# Side-chain replacements in a minibinder against a Pseudomonadaceae substrate-binding domain

The site on this transporter substrate-binding domain-containing protein from Pseudomonadaceae poses a mixed chemical problem. Proline-rich loops and a strand expose nonpolar surface and backbone polar groups, with arginines and aspartates scattered around them. A binder must cover the former without stranding the charges. Every structure and outcome here reflects a computational model's judgement, not an experiment.

Target sequence: MLCLSTATAQAAPASPELVVGYYDFPPEIYTDAEGFVHGPVIDLTRQVLKEAGYRAVYRQLASARLYRDLIEGNIDLWVGAAGKPGLVEHTLESRNILGQTRINLYFRPDTRPPRIPEDLVGKELIVLGGYSYSQDLAALFDNADMALQLRRTGTHESALQMLMHRRADYVLGYQSPMQEAVRKAGMDMLPHLALQDVPIRFIISRRSHDSLGLRDALDRAYERLSQDNQDIRLPLPSARAAWPLP

Starting binder, 66 residues: MLTKREKFVEDAIEYLLEQVEKYGENIWFSKRKIKDFLDNVEYYAGNNEKLQKQLEEIRKKIDKLS

Structure prediction before any mutation:
């Protein structure tokens, strides 16, 4: 006797789908000419989402738009720098640290190393437009006694060109994309001071469906992958490893 | 005669010694961050043995920081 299944049971729904927002941050995250996203951060994200039983669509956004869409629940997830001012009240962060990113103060080789904060007073500082920086850096920017002149640019490549053409005193830049910009320009390593290491986490909109359950699922999936002795953690930044002695 | 790179290294040595002396006084400085800058400066010192010896002495001072 043939048992008839209801049509509603035969085509199990696809795994739950998340909207993952990102902005380009080469070489860690980048979009190819066909519009597909790549890079070590995305590779890790795909592995963890698959282990947790989720599918993803990836939405490329400018950084300021990504932050707003995360707050408003228009994206579910971003994998990026933790502790951004203005996001804390609207997001959950994974308990696991996926890696680190580094923020450096870059200067030309003819510049004396600056004492921070006092030698920055009255100086021109290039920052990446639309990025939200840590509370300590934001407080430095907002301190009227510093008299900082902030110059915003869209890319680390542009920031590098402005610095080398003496259109500012310093660049506040992320290590990986600055190294990429310097390498692509065929230049030597720039002198720099490490200001902050910032943990990279899963950052989940509180407006996502079952946001607490999502965070817990991602944390458990990450922990399972790590327990299988896979080295899935993103590498720590190192100036020495990237720039051997001449 | 000092090259531009060697002048940077001498200025950076002065800076590093100050960071060691004032260690713990500033939220922007930690032992690891001071070591990271020392590594950056060693790149610029290249094969200059006098400057590399000075940098090695500074590394010993940094290693003693709590």
């Amino acid at each position: 006797m043939l048992c008839l299944s209801t049509a509603t049971a035969q085509a199990a729904p696809a795994s739950p789908e998340l909207v993952v927002g990102y902005y380009d941050f080469p070489p860690e995250i980048y979009t190819d000419a066909e519009g597909f996203v790549h890079g070590p951060v995305i590779d890790l994200t795909r592995q963890v989402l698959k282990e947790a039983g989720y599918r993803a669509v990836y939405r490329q956004l400018a950084s300021a738009r990504l932050y707003r869409d995360l707050i408003e629940g228009n994206i579910d997830l971003w994998v990026g720098a933790a502790g951004k001012p203005g996001l804390v009240e609207h997001t959950l962060e994974s308990r696991n640290i996926l890696g680190q990113t580094r923020i450096n103060l870059y200067f030309r080789p003819d510049t004396r190393p600056p004492r921070i904060p006092e030698d920055l007073v009255g100086k021109e500082l290039i920052v990446l437009g639309g990025y939200s920086y840590s509370q300590d850096l934001a407080a430095l920017f907002d301190n009227a006694d510093m008299a900082l002149q902030l110059r915003r640019t869209g890319t680390h490549e542009s920031a590098l060109q402005m610095l080398m053409h003496r259109r500012a005193d310093y660049v506040l830049g992320y290590q990986s994309p600055m190294q990429e910009a310097v390498r692509k320009a065929g230049m030597d390593m720039l002198p720099h001071l490490a200001l902050q290491d910032v943990p990279i986490r899963f950052i989940i909109s509180r407006r996502s469906h079952d946001s607490l359950g999502l965070r817990d699922a991602l944390d458990r999936a990450y922990e399972r992958l790590s327990q299988d002795n896979q080295d899935i953690r993103l590498p720590l930044p190192s100036a020495r490893a990237a720039w051997p002695l001449p | 005669m000092l090259t531009k790179r060697e002048k940077f290294v001498e200025d950076a040595i002065e800076y590093l010694l100050e960071q060691v002396e004032k260690y713990g006084e500033n939220i922007w400085f930690s032992k690891r961050k001071i070591k990271d800058f020392l590594d950056n400066v060693e790149y610029y010192a290249g094969n200059n043995e006098k400057l590399q010896k000075q940098l090695e002495e500074i590394r010993k001072k940094i290693d003693k920081l709590s």

Each trial modifies the best design so far, called the reference, and is compared with it. Replacements are always in the binder, and target residues are identified as such.

## Helix 2 and the target's 188–195 segment

In trial 1, valine in place of Tyr43 is predicted to be severely damaging. The tyrosine, in helix 2, hydrogen-bonds to target Asp188 and lies against target Met189, Leu245 and Pro246. Valine lacks its reach and hydroxyl, and the model cannot place the variant reliably.

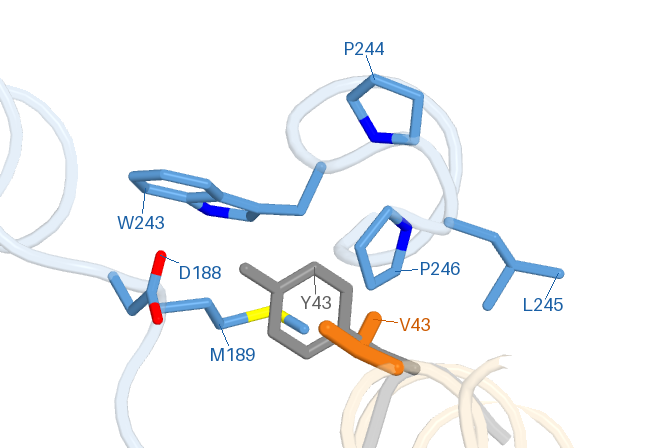
Valine (orange) in place of Tyr43 (gray), overlaid on the reference pose, with target residues including Asp188, Met189 and Leu245 in blue. In every panel, a dashed line is a polar contact in that particular model; the discussion ignores those that don't recur across predictions.

Glutamine in place of Tyr43, in trial 2, also makes the design far less likely to bind, by the model, with no dependable pose. Glutamine can form hydrogen bonds, so the two trials suggest that the ring itself matters.

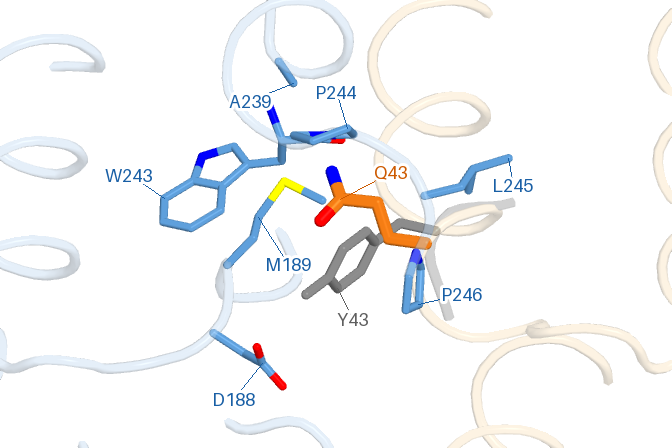
Glutamine in place of Tyr43, overlaid on the reference pose near target Asp188, Met189 and Pro246.

Trial 3 puts tyrosine in place of Lys33 and is predicted to be harmful. The helix 2 lysine rests against target Ala194 and Leu195, hydrogen-bonding to the latter's backbone. Tyrosine instead bonds to the backbone of target Ile116 and touches that residue, Leu193 and Leu195 in a different binder pose. The ring may be too bulky for the original arrangement.

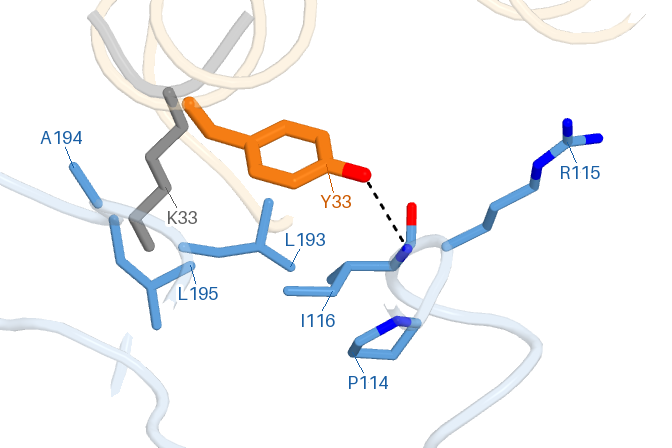
Tyrosine in place of Lys33 near target Ile116, Leu193 and Leu195, with the old binder overlaid on the new pose.

## The two helices and their connecting loop

Trial 4 combines tyrosine in place of Asp11 with serine in place of Phe37, a pair predicted to be highly damaging. Asp11, in helix 1, forms a salt bridge with target Arg112, while Phe37, in helix 2, covers target Pro113 and Leu193. Both the charge and the nonpolar cover are removed, and no reliable complex emerges.

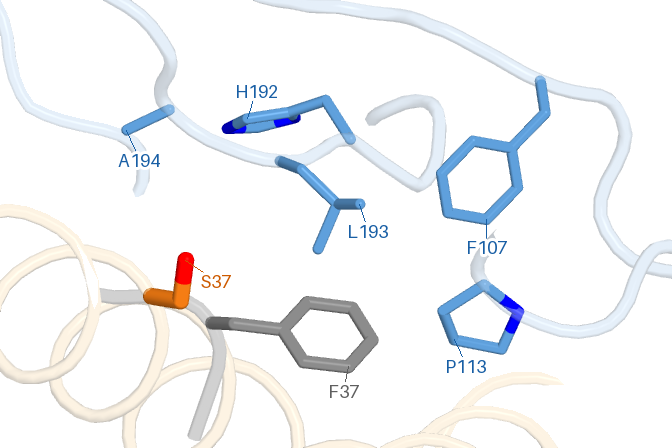
Serine in place of Phe37, with target Phe107, Pro113 and Leu193.

Leucines in place of Phe29 and Arg32 are predicted to be tolerated in trial 5, leaving the reference unchanged. Phe29, in the loop, only grazes target Ile116. Arg32, in helix 2, pairs with target Asp197 but sits near the like-charged target Arg102. Neither leucine keeps a consistent contact, and the lost attraction and relieved repulsion may cancel.

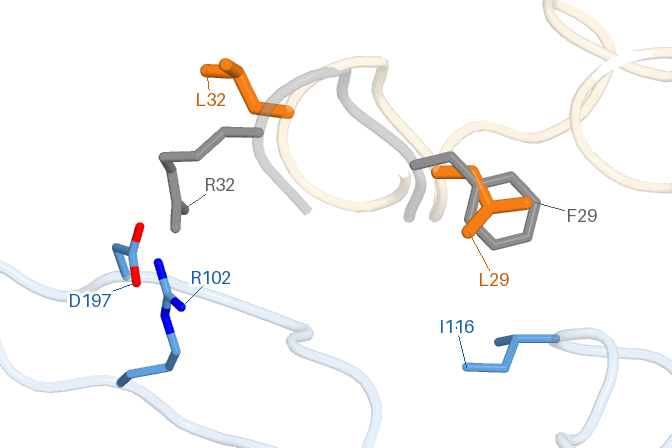
Leucines in place of Phe29 and Arg32, with target Arg102, Ile116 and Asp197.

With arginine in place of Phe8, trial 6 is much less likely to bind, by the model. This helix 1 ring sits against target Phe107, Pro113 and Pro191. A charged group probably suits that nonpolar patch poorly, and the variant's placement is uncertain.

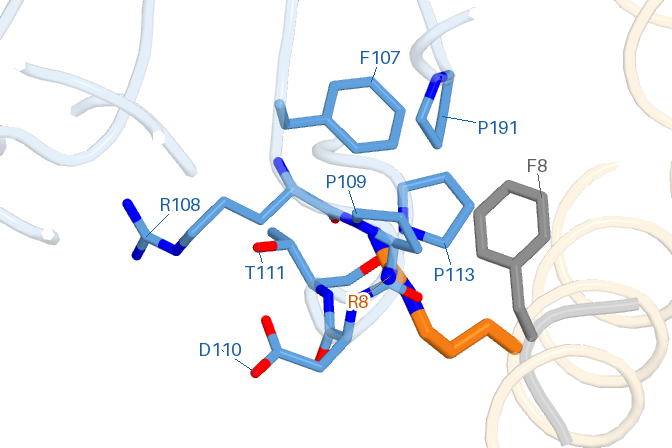
Arginine in place of Phe8, overlaid on the reference pose near target Phe107, Pro113 and Pro191.

Asparagine in place of Phe29 and proline in place of Glu42 are together predicted to be very harmful in trial 7. No trustworthy pose results. Phe29 has little contact to lose, whereas Glu42 forms a salt bridge with target Arg240. Proline removes that charge and may distort helix 2, though its effect is not isolated.

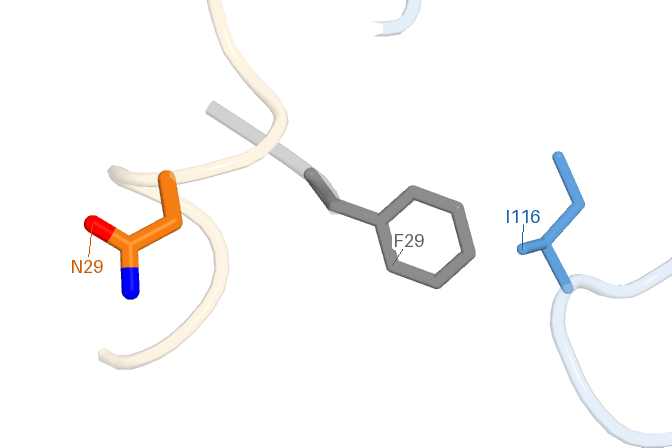
Asparagine in place of Phe29, overlaid on the reference pose beside target Ile116.

Trial 8, with asparagine in place of Arg5 and threonine in place of Lys33, is predicted to be strongly damaging. Asparagine cannot keep the salt bridge from helix 1 to target Asp188, and threonine shortens the side chain facing target Ala194 and Leu195. The model settles on no pose, and either replacement could be responsible.

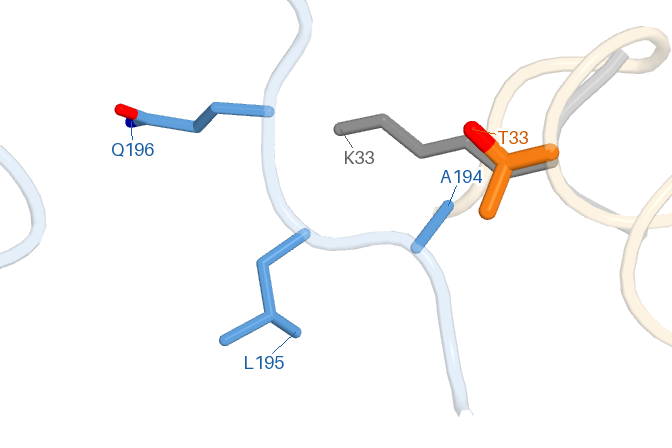
Threonine in place of Lys33, overlaid on the reference pose near target Ala194, Leu195 and Gln196.

## Around the target's arginines

In trial 9, aspartate in place of Ala12 and tyrosine in place of Ile27 are predicted to be harmless but bring no gain, so neither is kept. Ala12, in helix 1, only brushes target Pro113, whereas aspartate forms salt bridges with target Arg112 and Arg115. Loop position 27 makes no lasting contact in either form. The pose shifts, separating binder Arg5 from target Asp188 and binder Phe8 from target Phe107 and Pro113, which may offset the new bridges.

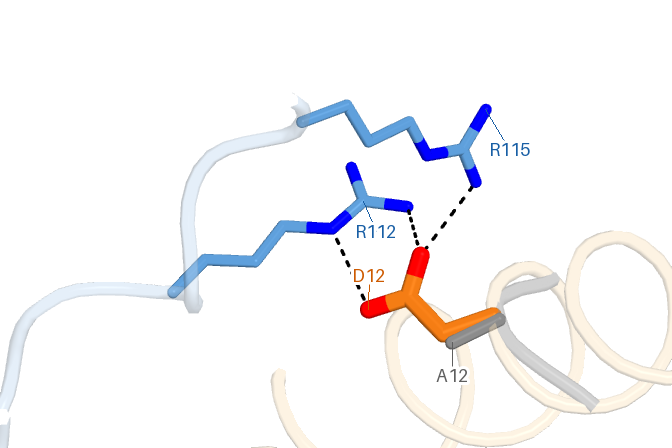
Aspartate in place of Ala12 near target Arg112 and Arg115, with the old binder overlaid on the new pose.

Glutamate in place of Asp39 makes trial 10 more likely to bind, by the model, and this design becomes the reference. The helix 2 aspartate forms a salt bridge with target Arg240. Glutamate hardly meets that arginine, and binder Glu42 loses its bridge to it too. However, binder Phe37 now reaches target Phe107, and binder Asn40 gains contact with target Met189 and a hydrogen bond to target His192. The predicted benefit may therefore come from a better seating of helix 2.

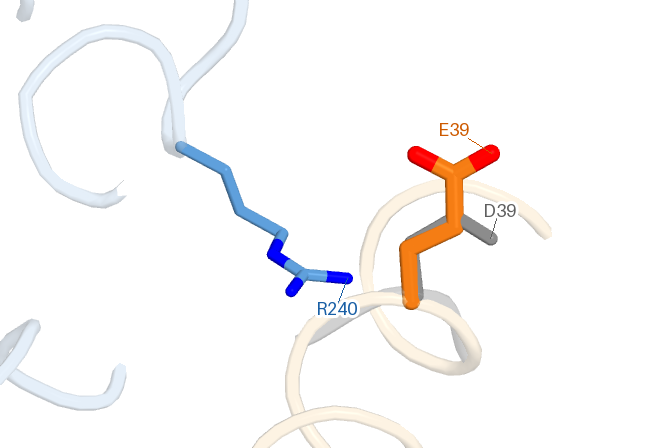
Glutamate in place of Asp39, with target Arg240.

## Nonpolar patches facing helix 1 and the loop

Trial 11 places methionine at Phe8 and is predicted to be very damaging, with no convincing pose. Methionine is nonpolar, yet like arginine it does not substitute for the ring. The patch around target Phe107 and Pro191 seems to favor a flat, rigid side chain.

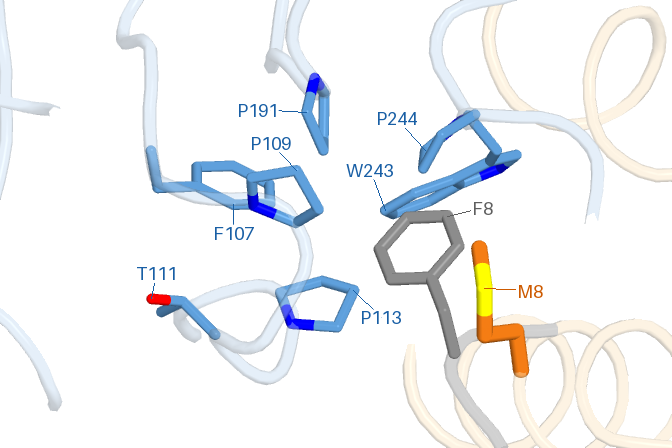
Methionine in place of Phe8, with target Phe107, Pro113 and Pro191.

Valine in place of Trp28, in trial 12, is predicted to be harmful. The loop tryptophan spans target Ile116, Asp136, Leu137, Leu140 and Leu195, while valine reaches only Leu137. Binder Asn26 also loses its hydrogen bond to the backbone of target Ile116, suggesting that the large ring helps position the loop.

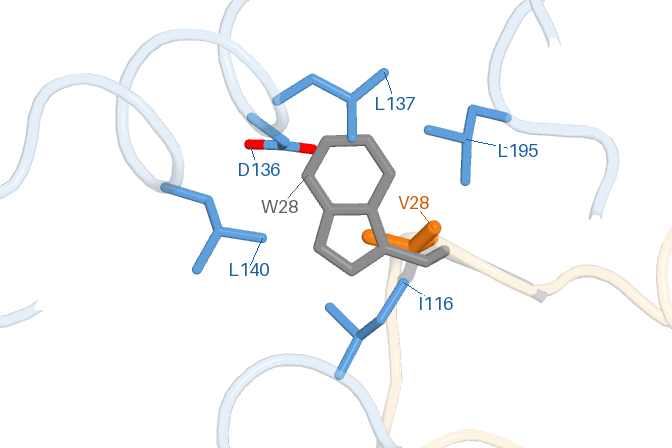
Valine in place of Trp28, with target Ile116, Leu137, Leu140 and Leu195.

Serine in place of Tyr15 with lysine in place of Gln19 leaves trial 13 far less likely to bind, by the model. Tyr15, in helix 1, covers target Pro113, Pro114, Arg115 and Leu193 and hydrogen-bonds to the Pro114 backbone, while Gln19 has no regular partner. The variant cannot be placed with confidence. Losing the ring is the likelier cause, although the lysine is not tested alone.

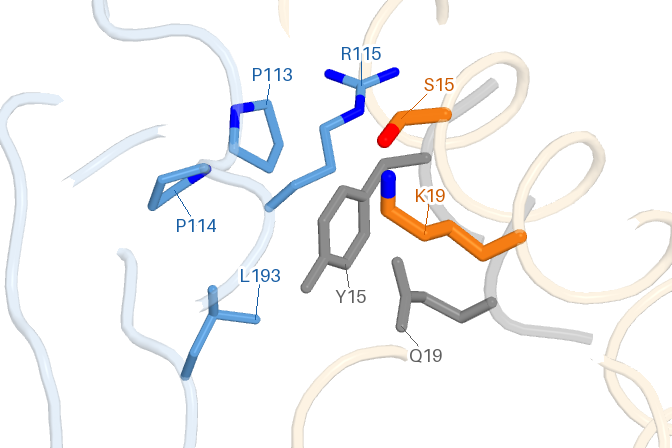
Serine in place of Tyr15 and lysine in place of Gln19, overlaid on the reference pose near target Pro113, Pro114, Arg115 and Leu193.

## The target's 107–116 loop and neighboring surfaces

Trial 14 pairs tyrosine in place of Asp11 with glycine in place of Arg32 and is predicted to be damaging. Tyrosine still touches target Arg112 but forms no salt bridge. Glycine gives up the bridge to target Asp197, and binder Tyr15 loses its hold on target Pro114 and Arg115. Since leucine at position 32 is tolerated in trial 5, the cost may lie in glycine loosening the helix or in the new tyrosine.

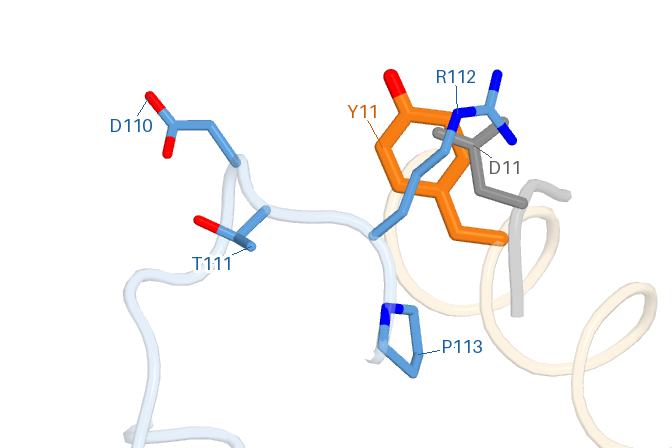
Tyrosine in place of Asp11, with target Thr111, Arg112 and Pro113.

Phenylalanine in place of Tyr15 and serine in place of Lys33 are predicted to be advantageous in trial 15, and both enter the reference. Phenylalanine gives up the hydrogen bond to target Pro114 but still covers target Pro113, Arg115 and Leu193, so the hydroxyl appears dispensable. Serine stays against target Ala194 and bonds to its backbone, where lysine bonded to that of Leu195. Binder Glu42 regains target Arg240 and binder Tyr44 reaches target Pro109, while binder Asp11 loses its bridge to target Arg112. Neither replacement can be credited alone.

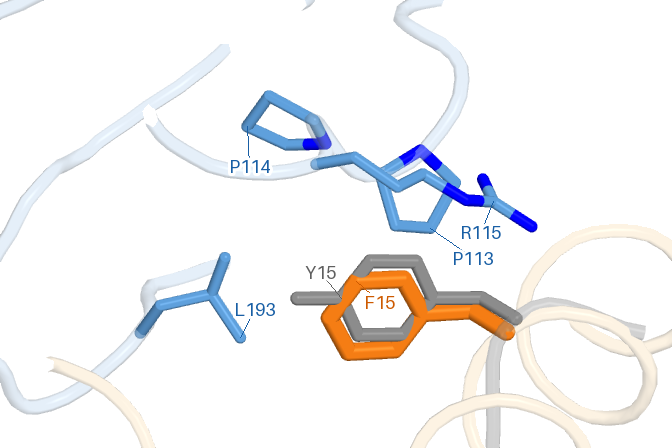
Phenylalanine in place of Tyr15, with target Pro113, Pro114, Arg115 and Leu193.

In trial 16, lysine in place of Trp28 and arginine in place of Tyr43 are predicted to be extremely harmful. The tryptophan covers target Ile116, Leu137 and Leu195, and the tyrosine now lies against target Asp188, Met189 and Trp243. Flexible cations probably suit these largely nonpolar surfaces poorly, and no credible pose is found.

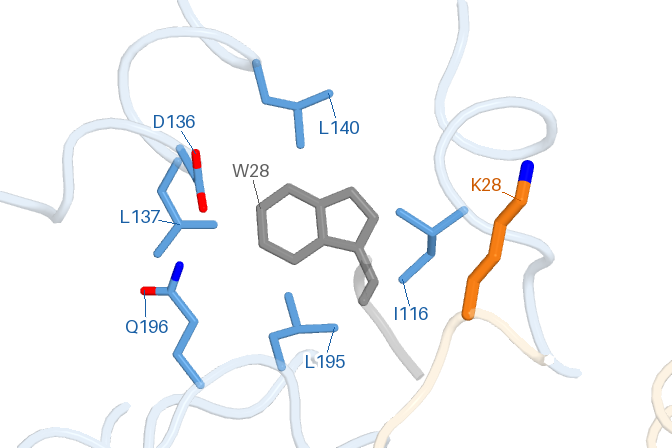
Lysine in place of Trp28, overlaid on the reference pose near target Ile116, Asp136, Leu137 and Leu195.

Tyrosine in place of Ala12 makes trial 17 much less likely to bind, by the model. Where alanine skims target Pro113, the ring presses against Pro113 and Phe107 and hydrogen-bonds to the backbone of target Pro109. Meanwhile binder Phe8 leaves target Pro191, binder Tyr44 leaves target Pro109, and binder Arg5 loses target Asp188. The ring seems to displace established contacts.

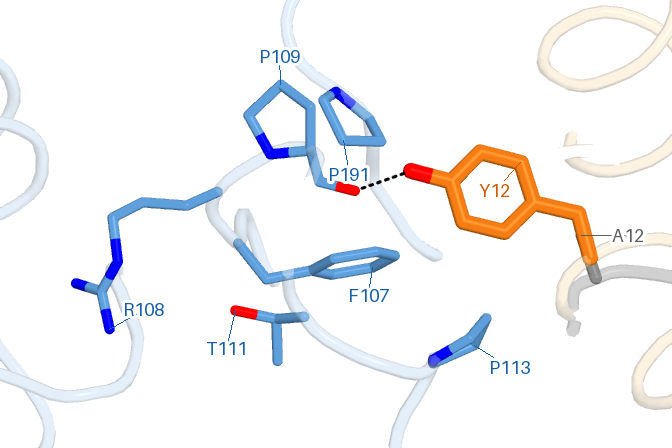
Tyrosine in place of Ala12, with target Phe107, Pro109 and Pro113.

## What the target favors

The best design comes from trial 15 and carries Phe15, Ser33 and Glu39. Its interface is modelled with confidence, and by the model it is far more likely to bind than the starting binder.

Final binder: MLTKREKFVEDAIEFLLEQVEKYGENIWFSKRSIKDFLENVEYYAGNNEKLQKQLEEIRKKIDKLS

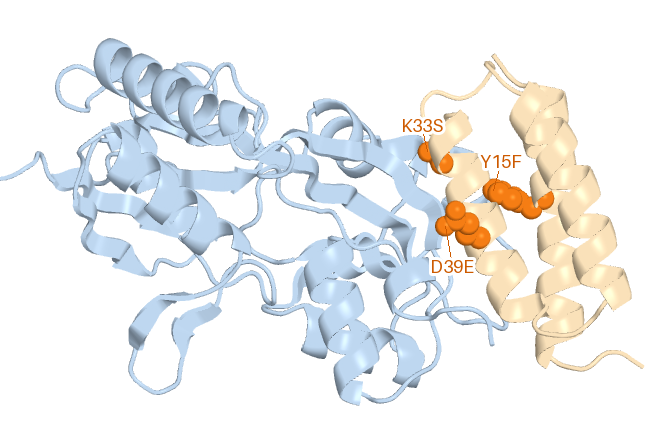
The final complex, with the target in pale blue, the binder in pale orange and the side chains that differ from the start as orange spheres.

The predictions favor aromatic side chains on the target's nonpolar patches. Single replacements support binder Phe8 by target Pro191, binder Trp28 across target Ile116, Leu137 and Leu195, and binder Tyr43 by target Asp188 and Met189. Paired replacements suggest, less firmly, that binder positions 15 and 37 need rings over target Pro113 and Leu193.

Polar groups complete the modelled interface. Binder Asn26, Ser33, Asn40 and Tyr44 hydrogen-bond to the target backbone, and binder Arg5, Glu18, Asp36 and Glu42 pair with target Asp188, Arg115, Arg102 and Arg240, respectively. Glutamate is favored over aspartate at binder position 39 even without its own salt bridge, so such bridges alone are a poor guide.

The predictions argue against trading the binder's key rings for small, flexible or charged residues, against bulky rings at positions 12 and 33, and, more tentatively, against proline or glycine in helix 2.